The target is a core-binding (CB) domain-containing protein from Enterobacterales: MTFEQLLEEYFFARLLRPDTQSCYCTAVNQFTHWRNVLPAEVTPHMVLEWRHYLLNVRCIKPVSWNHYMRHMRALYNFAIEQGLLEQFINPFQKTSLWESRKKKKTLTRE

The starting binder is a nanobody: QVQLQESGGGLVQPGGSLRLSCAASGTISSTFMLGWYRQAPGKERELVASITSGGYTSYAESVEGRFTISRDNVKNTLYLQMNSLKPEDTAMYYCRDLLGDSWGQGTQVTVSS

Computed backbone of the complex, before any changes:
Amino acid sequence: MTFEQLLEEYFFARLLRPDTQSCYCTAVNQFTHWRNVLPAEVTPHMVLEWRHYLLNVRCIKPVSWNHYMRHMRALYNFAIEQGLLEQFINPFQKTSLWESRKKKKTLTRE
Amino acid sequence: QVQLQESGGGLVQPGGSLRLSCAASGTISSTFMLGWYRQAPGKERELVASITSGGYTSYAESVEGRFTISRDNVKNTLYLQMNSLKPEDTAMYYCRDLLGDSWGQGTQVTVSS
Repeated sequence: MTFEQLLEEYFFARLLRPDTQSCYCTAVNQFTHWRNVLPAEVTPHMVLEWRHYLLNVRCIKPVSWNHYMRHMRALYNFAIEQGLLEQFINPFQKTSLWESRKKKKTLTRE
Repeated sequence: QVQLQESGGGLVQPGGSLRLSCAASGTISSTFMLGWYRQAPGKERELVASITSGGYTSYAESVEGRFTISRDNVKNTLYLQMNSLKPEDTAMYYCRDLLGDSWGQGTQVTVSS
């Protein structure tokens, strides 16, 4: 499953206007130009690395980071819900980023 | 890498029609999503029509029902049929690979009596 295939499935399912489609394409483009990986290969740690790169190396505005995160999160929620990706944790979930550090500790203790 | 070149712009009266073409070089089958943007003087570029490799189209409200986007993967060409043109459609029109970094150079459309 490529990001292109995932975007096409999402756009078909959602019937989005072009402006909204463009926002998703921009978010995916920003991620894949930074790291050329498949959707299933993205980890919460990669998303933290991406945040650092965008905010501290590229110096984008925090509002732009929030927009990219919102779109990537929605895309992965759809992908997981529809069974297009086998993972059950969304790497772009705000709780996933914070919880991946804390949840790993808690879950492995059990 | 996809290179894009627009053509077909011009001067037209209100209510008229134009057909824009965008010739793509390189492998068009790898181009997921193509679109037409426009930029009126003093305004930001806006995406007015999009089409996926699977043929699914979407339109901005301002052009829906008047514009038709299409693609011919054999000819590596993207089209925009513009009908019932209005003065507010006056802009520089650009084709773009929405997932890639490729833009065309643009073609001017002027709708004036």

The site is mostly helical. Target residues L7, F11, F12 and C25 offer nonpolar surface beside the acidic E4 and E8, a loop presents L16 and R17, and Q21, S22, N29 and H33 supply hydrogen-bonding partners. The nanobody meets this surface with all three of its binding loops (CDRs) and part of its framework. Numbering runs sequentially along each chain, without an antibody scheme. All structures and binding outcomes here are computed rather than measured.

## Mutant 1: F32→I

With F32→I in place, the binder is predicted to underperform the running best, here the starting design. In CDR1, F32 rests against target E4 and L7, whereas the mutant has no reliably modelled pose. Isoleucine is also hydrophobic, so the ring's shape or reach may matter.

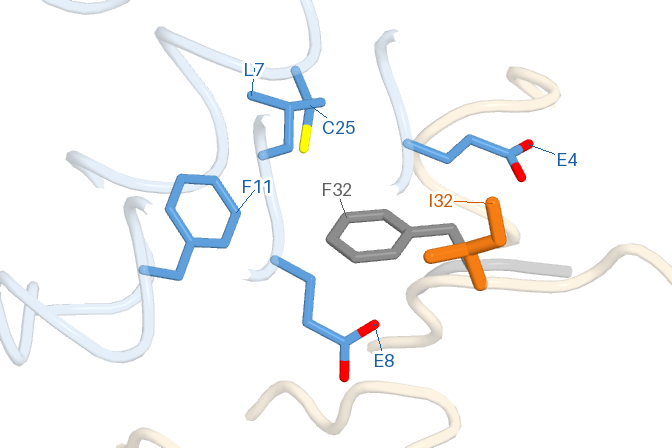
F32→I overlaid on the earlier pose, with the old side chain gray, the new one orange, and target E4, L7, E8, F11 and C25 blue. Only one of the repeated predictions is pictured each time, with dashes for its possible hydrogen bonds; the description keeps to bonds found in a majority of the models.

## Mutant 2: G54→F

Applied to this binder, G54→F is predicted to be highly detrimental to binding. The backbone of G54, in CDR2, hydrogen-bonds to target E8. With phenylalanine, no convincing complex emerges. A rigid, nonpolar ring may be a poor neighbor for this acidic patch.

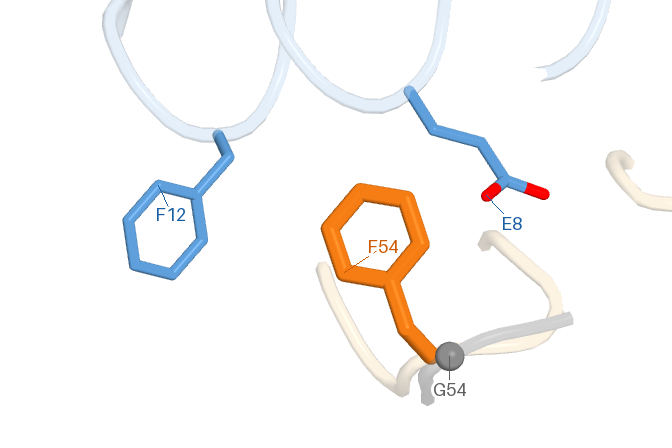
G54→F beside target E8 and F12.

## Mutant 3: G100→S

In the G100→S mutant, the modelled interaction is greatly weakened. G100 in CDR3 only grazes target N29, yet serine leaves the binder's placement uncertain. The loop may need glycine's small size or backbone freedom.

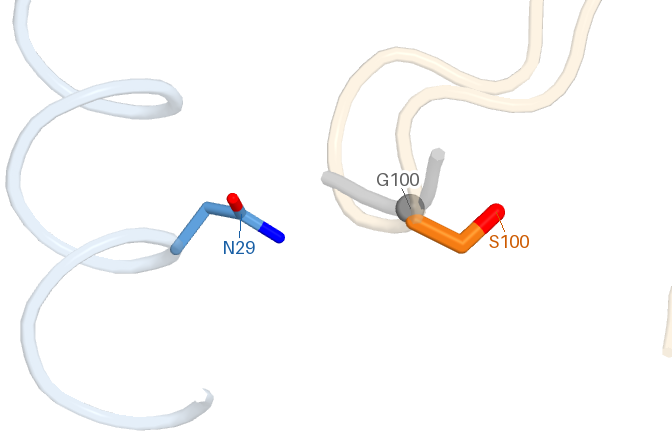
G100→S beside target N29.

## Mutant 4: G100→A

Mutant G100→A is modelled as a compromised binder. The light touch on target N29 again gives way to an uncertain pose, though the setback is smaller than with serine. Since even a methyl group is costly, this CDR3 position seems to prefer having no side chain.

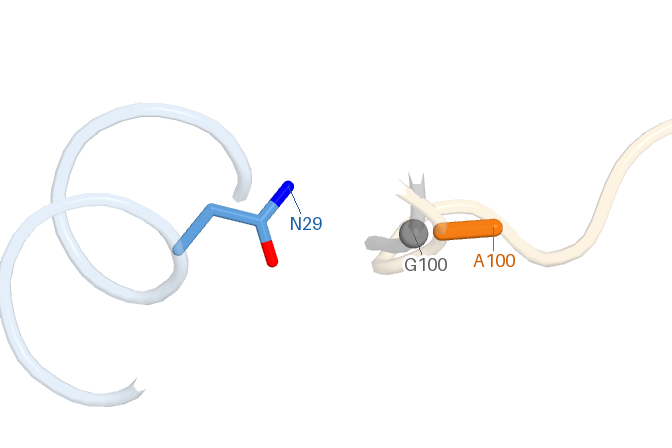
G100→A beside target N29.

## Mutant 5: L98→S

Given L98→S, the mutant is expected to fall far short of the running best. L98 in CDR3 lies against target C25, and the serine version finds no dependable pose. A small hydroxyl-bearing side chain probably cannot replace leucine's nonpolar cover over the cysteine.

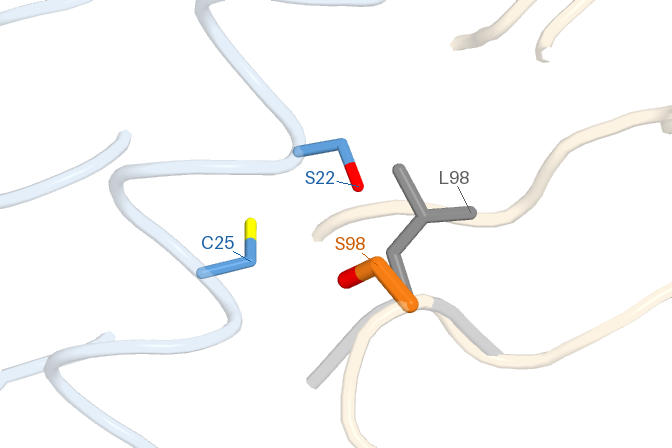
L98→S overlaid on the earlier pose, with target S22 and C25.

## Mutant 6: Y56→P

With Y56→P in place, predicted binding drops far below that of the running best. Y56 in CDR2 leans on target F12, while the mutant cannot be placed with confidence. Proline removes the ring, restricts the backbone and lacks an amide hydrogen, so it may distort the loop.

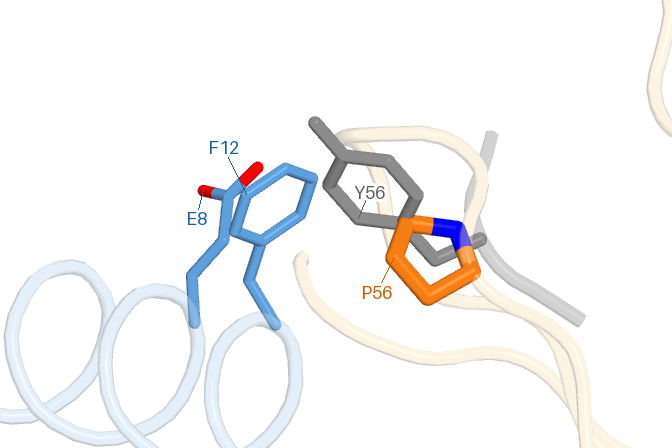
Y56→P near target E8 and F12.

## Mutant 7: G54→E

G54→E is predicted to be roughly neutral for binding. E54 keeps the backbone hydrogen bond to target E8 and adds packing against it, but brings two negative charges together. Binder E61 also loses its salt bridge to target R17. Gains and costs may cancel, and the starting design remains the running best.

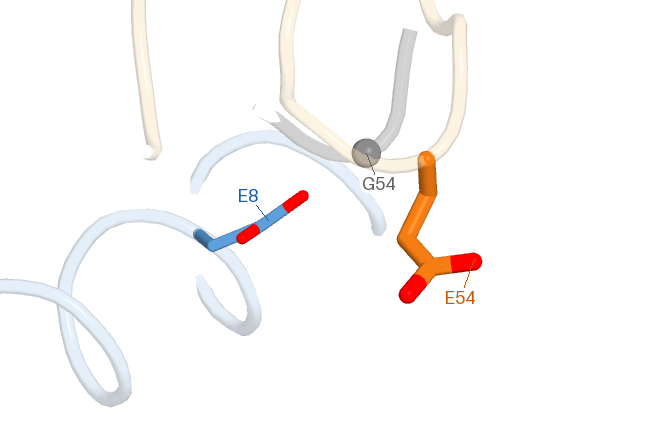
G54→E beside target E8.

## Mutant 8: T52→I

In the T52→I mutant, the computed interaction is greatly strengthened. This CDR2 position trades a hydrogen bond to target E8 for packing against the same residue. Binder M33 gains a backbone hydrogen bond to target E4 and contacts with L7 and E8, while leaving Q21. Binder F32 loses contact with target E4, and binder E61 loses its salt bridge to target R17.

Glutamate has a nonpolar stem beneath its charged tip, which isoleucine can cover. That fit and the resettling of CDR1 plausibly outweigh the losses. T52→I is carried forward in the new running best.

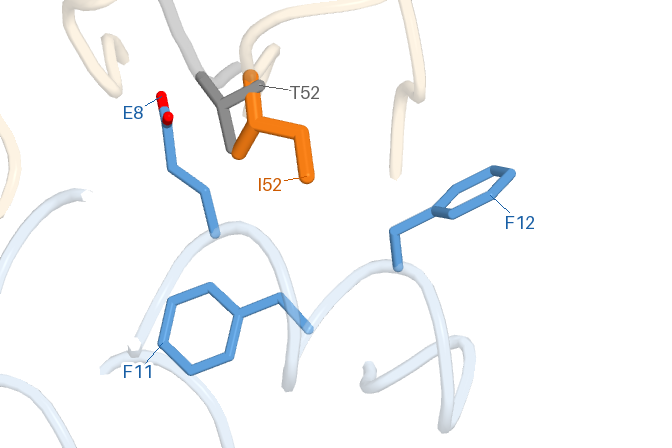
T52→I with target E8, F11 and F12.

## Mutant 9: T31→P

Mutant T31→P is predicted to be a severely compromised binder. T31 in CDR1 brushes target E4 and E8, whereas proline makes no lasting contact. Binder F32 moves onto target E4, L7 and E8, while binder M33 loses the hydrogen bond and packing it has just gained. Proline may act by reshaping the loop around its neighbors.

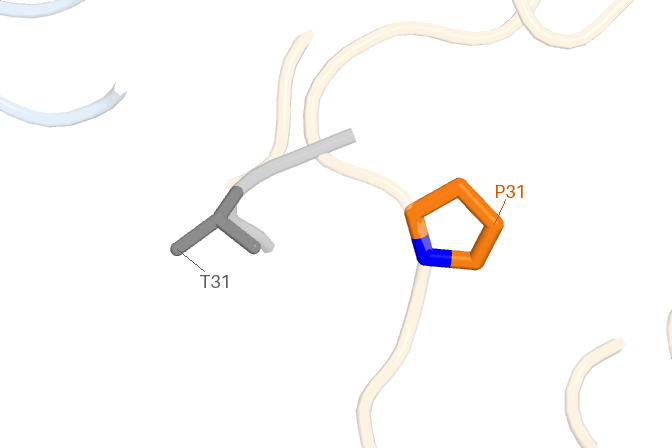
T31→P, with the old binder overlaid on the new pose and no target residue near enough to draw.

## Mutant 10: Y56→H

Given Y56→H, the mutant is expected to bind far less well than the running best. Binder Y56 now contacts target F12 and L15 and hydrogen-bonds to the backbone of L15 and L16. Histidine yields no trustworthy pose. Its geometry or polarity may fit poorly, and keeping an aromatic ring is evidently not enough.

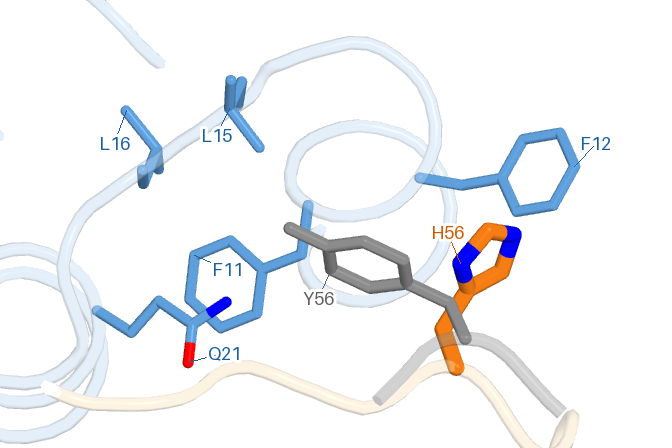
Y56→H with target F11, F12, L15, L16 and Q21.

## Mutant 11: Y59→V

With Y59→V in place, the binder is predicted to roughly match the running best. Tyrosine and valine at this CDR2 position both hydrogen-bond to target R17 through their backbone, which probably explains the tolerance. The mutation is not kept.

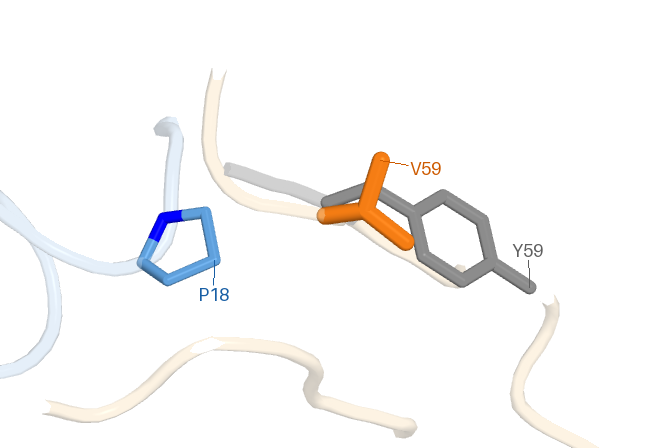
Y59→V near target P18.

## Mutant 12: M33→A

Applied to the running best, M33→A is predicted to be very harmful to binding. M33 in CDR1 nestles among target E4, L7, E8 and F11, with a backbone hydrogen bond to E4. Alanine holds none of these steadily. Binder F32 picks up target E4 and E8, but binder I52 loses E8, and binder Y56 loses its bonds to the target backbone. Methionine's long, flexible side chain seems to help seat both loops.

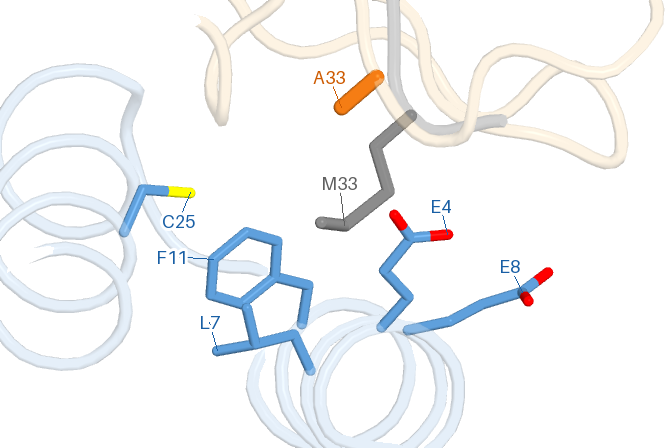
M33→A with target E4, L7, E8, F11 and C25.

## Mutant 13: G54→R

In the G54→R mutant, the predicted interaction is strengthened. G54 has no persistent target contact in the running best, whereas arginine forms a salt bridge with target E9 and lies against F12. Binder F32 gains contacts with target E4, Q5 and E8, although binder M33 loses its backbone bond to E4.

A flexible stem with a positive tip plausibly suits this acidic edge better than phenylalanine or glutamate, though those were tried before T52→I. G54→R joins T52→I in the running best.

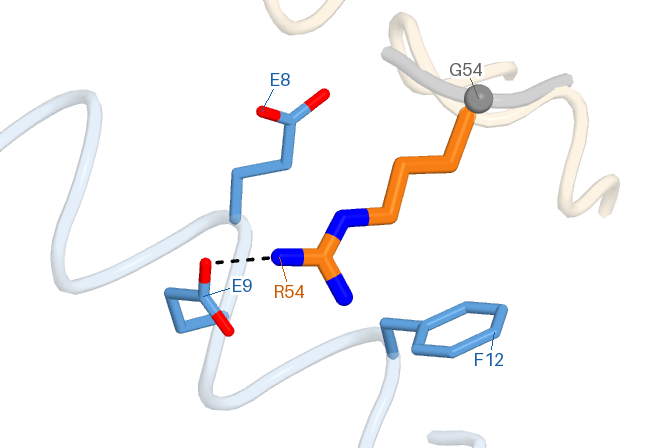
G54→R with target E8, E9 and F12.

## Mutant 14: L98→I

Mutant L98→I is modelled as a much poorer binder. Leucine's packing on target C25 is replaced by a glancing contact with S22. CDR1 shifts too: F32 exchanges target Q5 for L7 and F11, and M33 exchanges target L7 and E8 for Q21. Isoleucine branches closer to the backbone than leucine, which may be enough to disturb the fit.

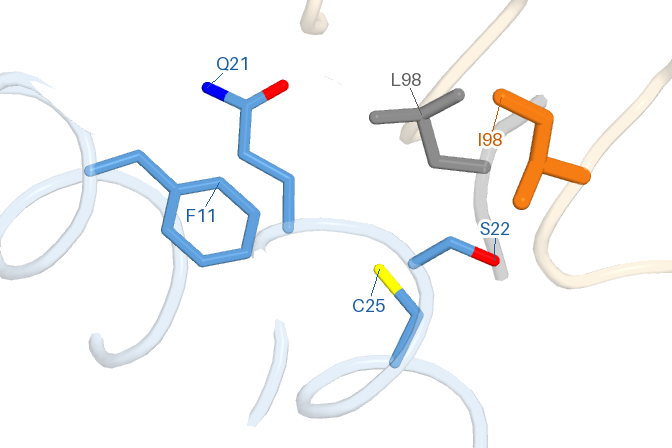
L98→I with target F11, Q21, S22 and C25.

## Mutant 15: L99→D

Given L99→D, the mutant is expected to trail the running best by a wide margin. L99 in CDR3 sits against target E4, L7 and C25, and aspartate leaves the complex without a well-defined pose. It would put a negative charge on nonpolar surface and near an acid, both likely penalties.

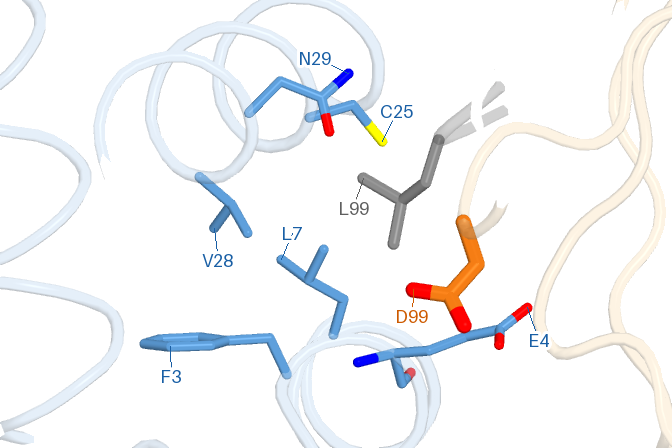
L99→D overlaid on the earlier pose, with target F3, E4, L7, C25, V28 and N29.

## Mutant 16: Y56→N

With Y56→N in place, the binder is predicted to outbind the running best. Asparagine stays against target F12 but gives up tyrosine's contact with L15 and its bonds to the target backbone. Meanwhile, binder I52 gains target F11, and binder R54 adds a backbone hydrogen bond to target E8.

A compact residue may let CDR2 settle closer to the helix. Size alone cannot explain it, since proline and histidine are also smaller than tyrosine, though both were tried without R54. Y56→N is carried forward.

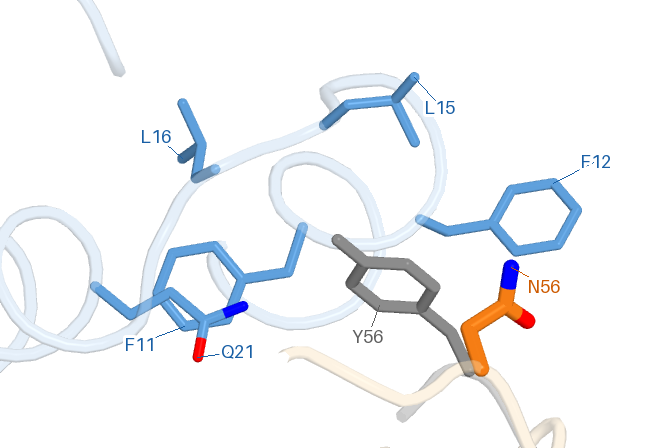
Y56→N with target F11, F12, L15, L16 and Q21.

## Mutant 17: L98→I

Applied to the binder that now carries N56, L98→I is predicted to be detrimental, though less so than before. This time isoleucine keeps leucine's contact with target C25, but binder I52 loses its packing on target E8. The altered branching again seems to be felt beyond CDR3.

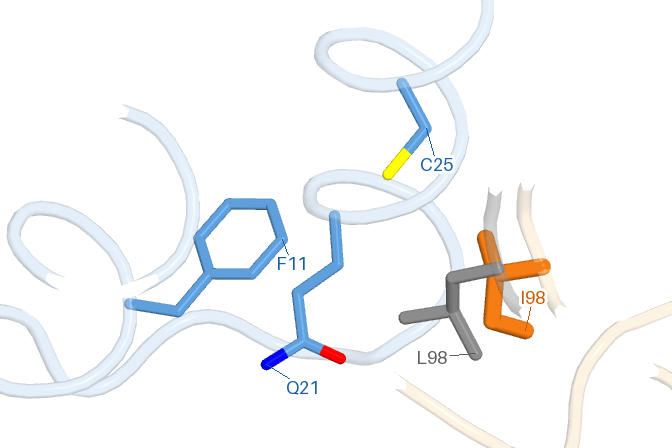
L98→I with target F11, Q21 and C25.

## Mutant 18: D101→E

In the D101→E mutant, the modelled interaction is essentially preserved. Either acid at this CDR3 position hydrogen-bonds to target H33, and the longer glutamate also rests against it. The extra contact brings no clear benefit, so D101 stays.

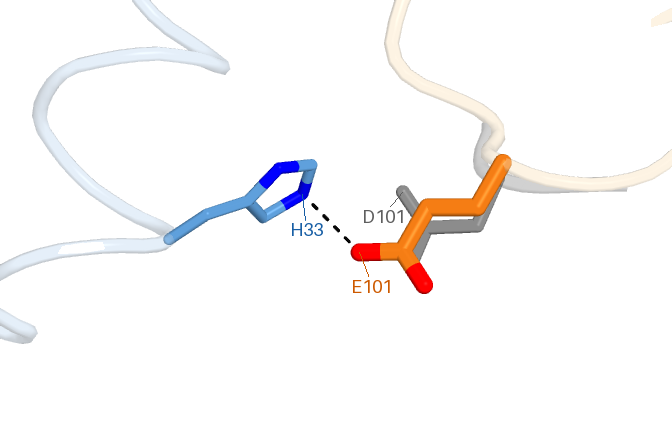
D101→E beside target H33.

## Mutant 19: L98→F

Mutant L98→F is predicted to be a far weaker binder. The ring keeps target C25 and adds S22, but binder M33 and L99 both lose target L7, and binder D97 comes close to the like-charged target E4. New contacts from binder F32 to target L7 and F11, and from binder M33 to target Q21, apparently do not compensate. The added bulk probably pushes neighboring residues out of position.

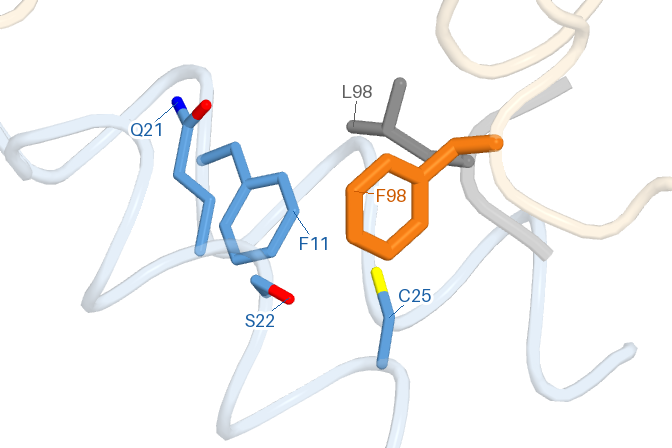
L98→F with target F11, Q21, S22 and C25.

## The resulting design

The overall best carries T52→I, G54→R and Y56→N, all in CDR2. It has a confidently modelled interface and is predicted to bind far better than the starting design.

Its sequence is: QVQLQESGGGLVQPGGSLRLSCAASGTISSTFMLGWYRQAPGKERELVASIISRGNTSYAESVEGRFTISRDNVKNTLYLQMNSLKPEDTAMYYCRDLLGDSWGQGTQVTVSS

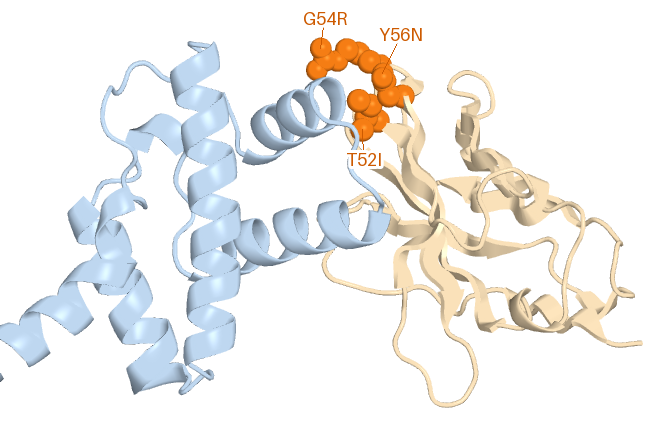
The final complex, with the target pale blue, the binder pale orange, and the side chains from T52→I, G54→R and Y56→N as orange spheres.

## What this target wants

The predictions favor well-fitted nonpolar side chains over target L7, F11 and C25 and along the stems of E4 and E8. Binder F32, M33, I52, L98 and L99 supply them. Shape matters along with hydrophobicity, most clearly at binder position 98, where leucine is preferred to serine, isoleucine and phenylalanine.

Around that center, they favor arginine at binder position 54, reaching target E9 and F12, and in its company asparagine at 56. Polar contacts complete the modelled interface: binder S50, S53 and S58 bond to target Q21, E8 and L16 respectively, binder E64 and the backbone of Y59 engage target R17, and binder D101 meets target H33. Valine at 59 and glutamate at 101 are tolerated in the binder without clear gain.

The predictions argue against shrinking binder M33, swapping F32 for isoleucine, putting an acid at 99, or giving G100 a side chain. They also disfavor phenylalanine at 54, histidine at 56, and proline at either 31 or 56.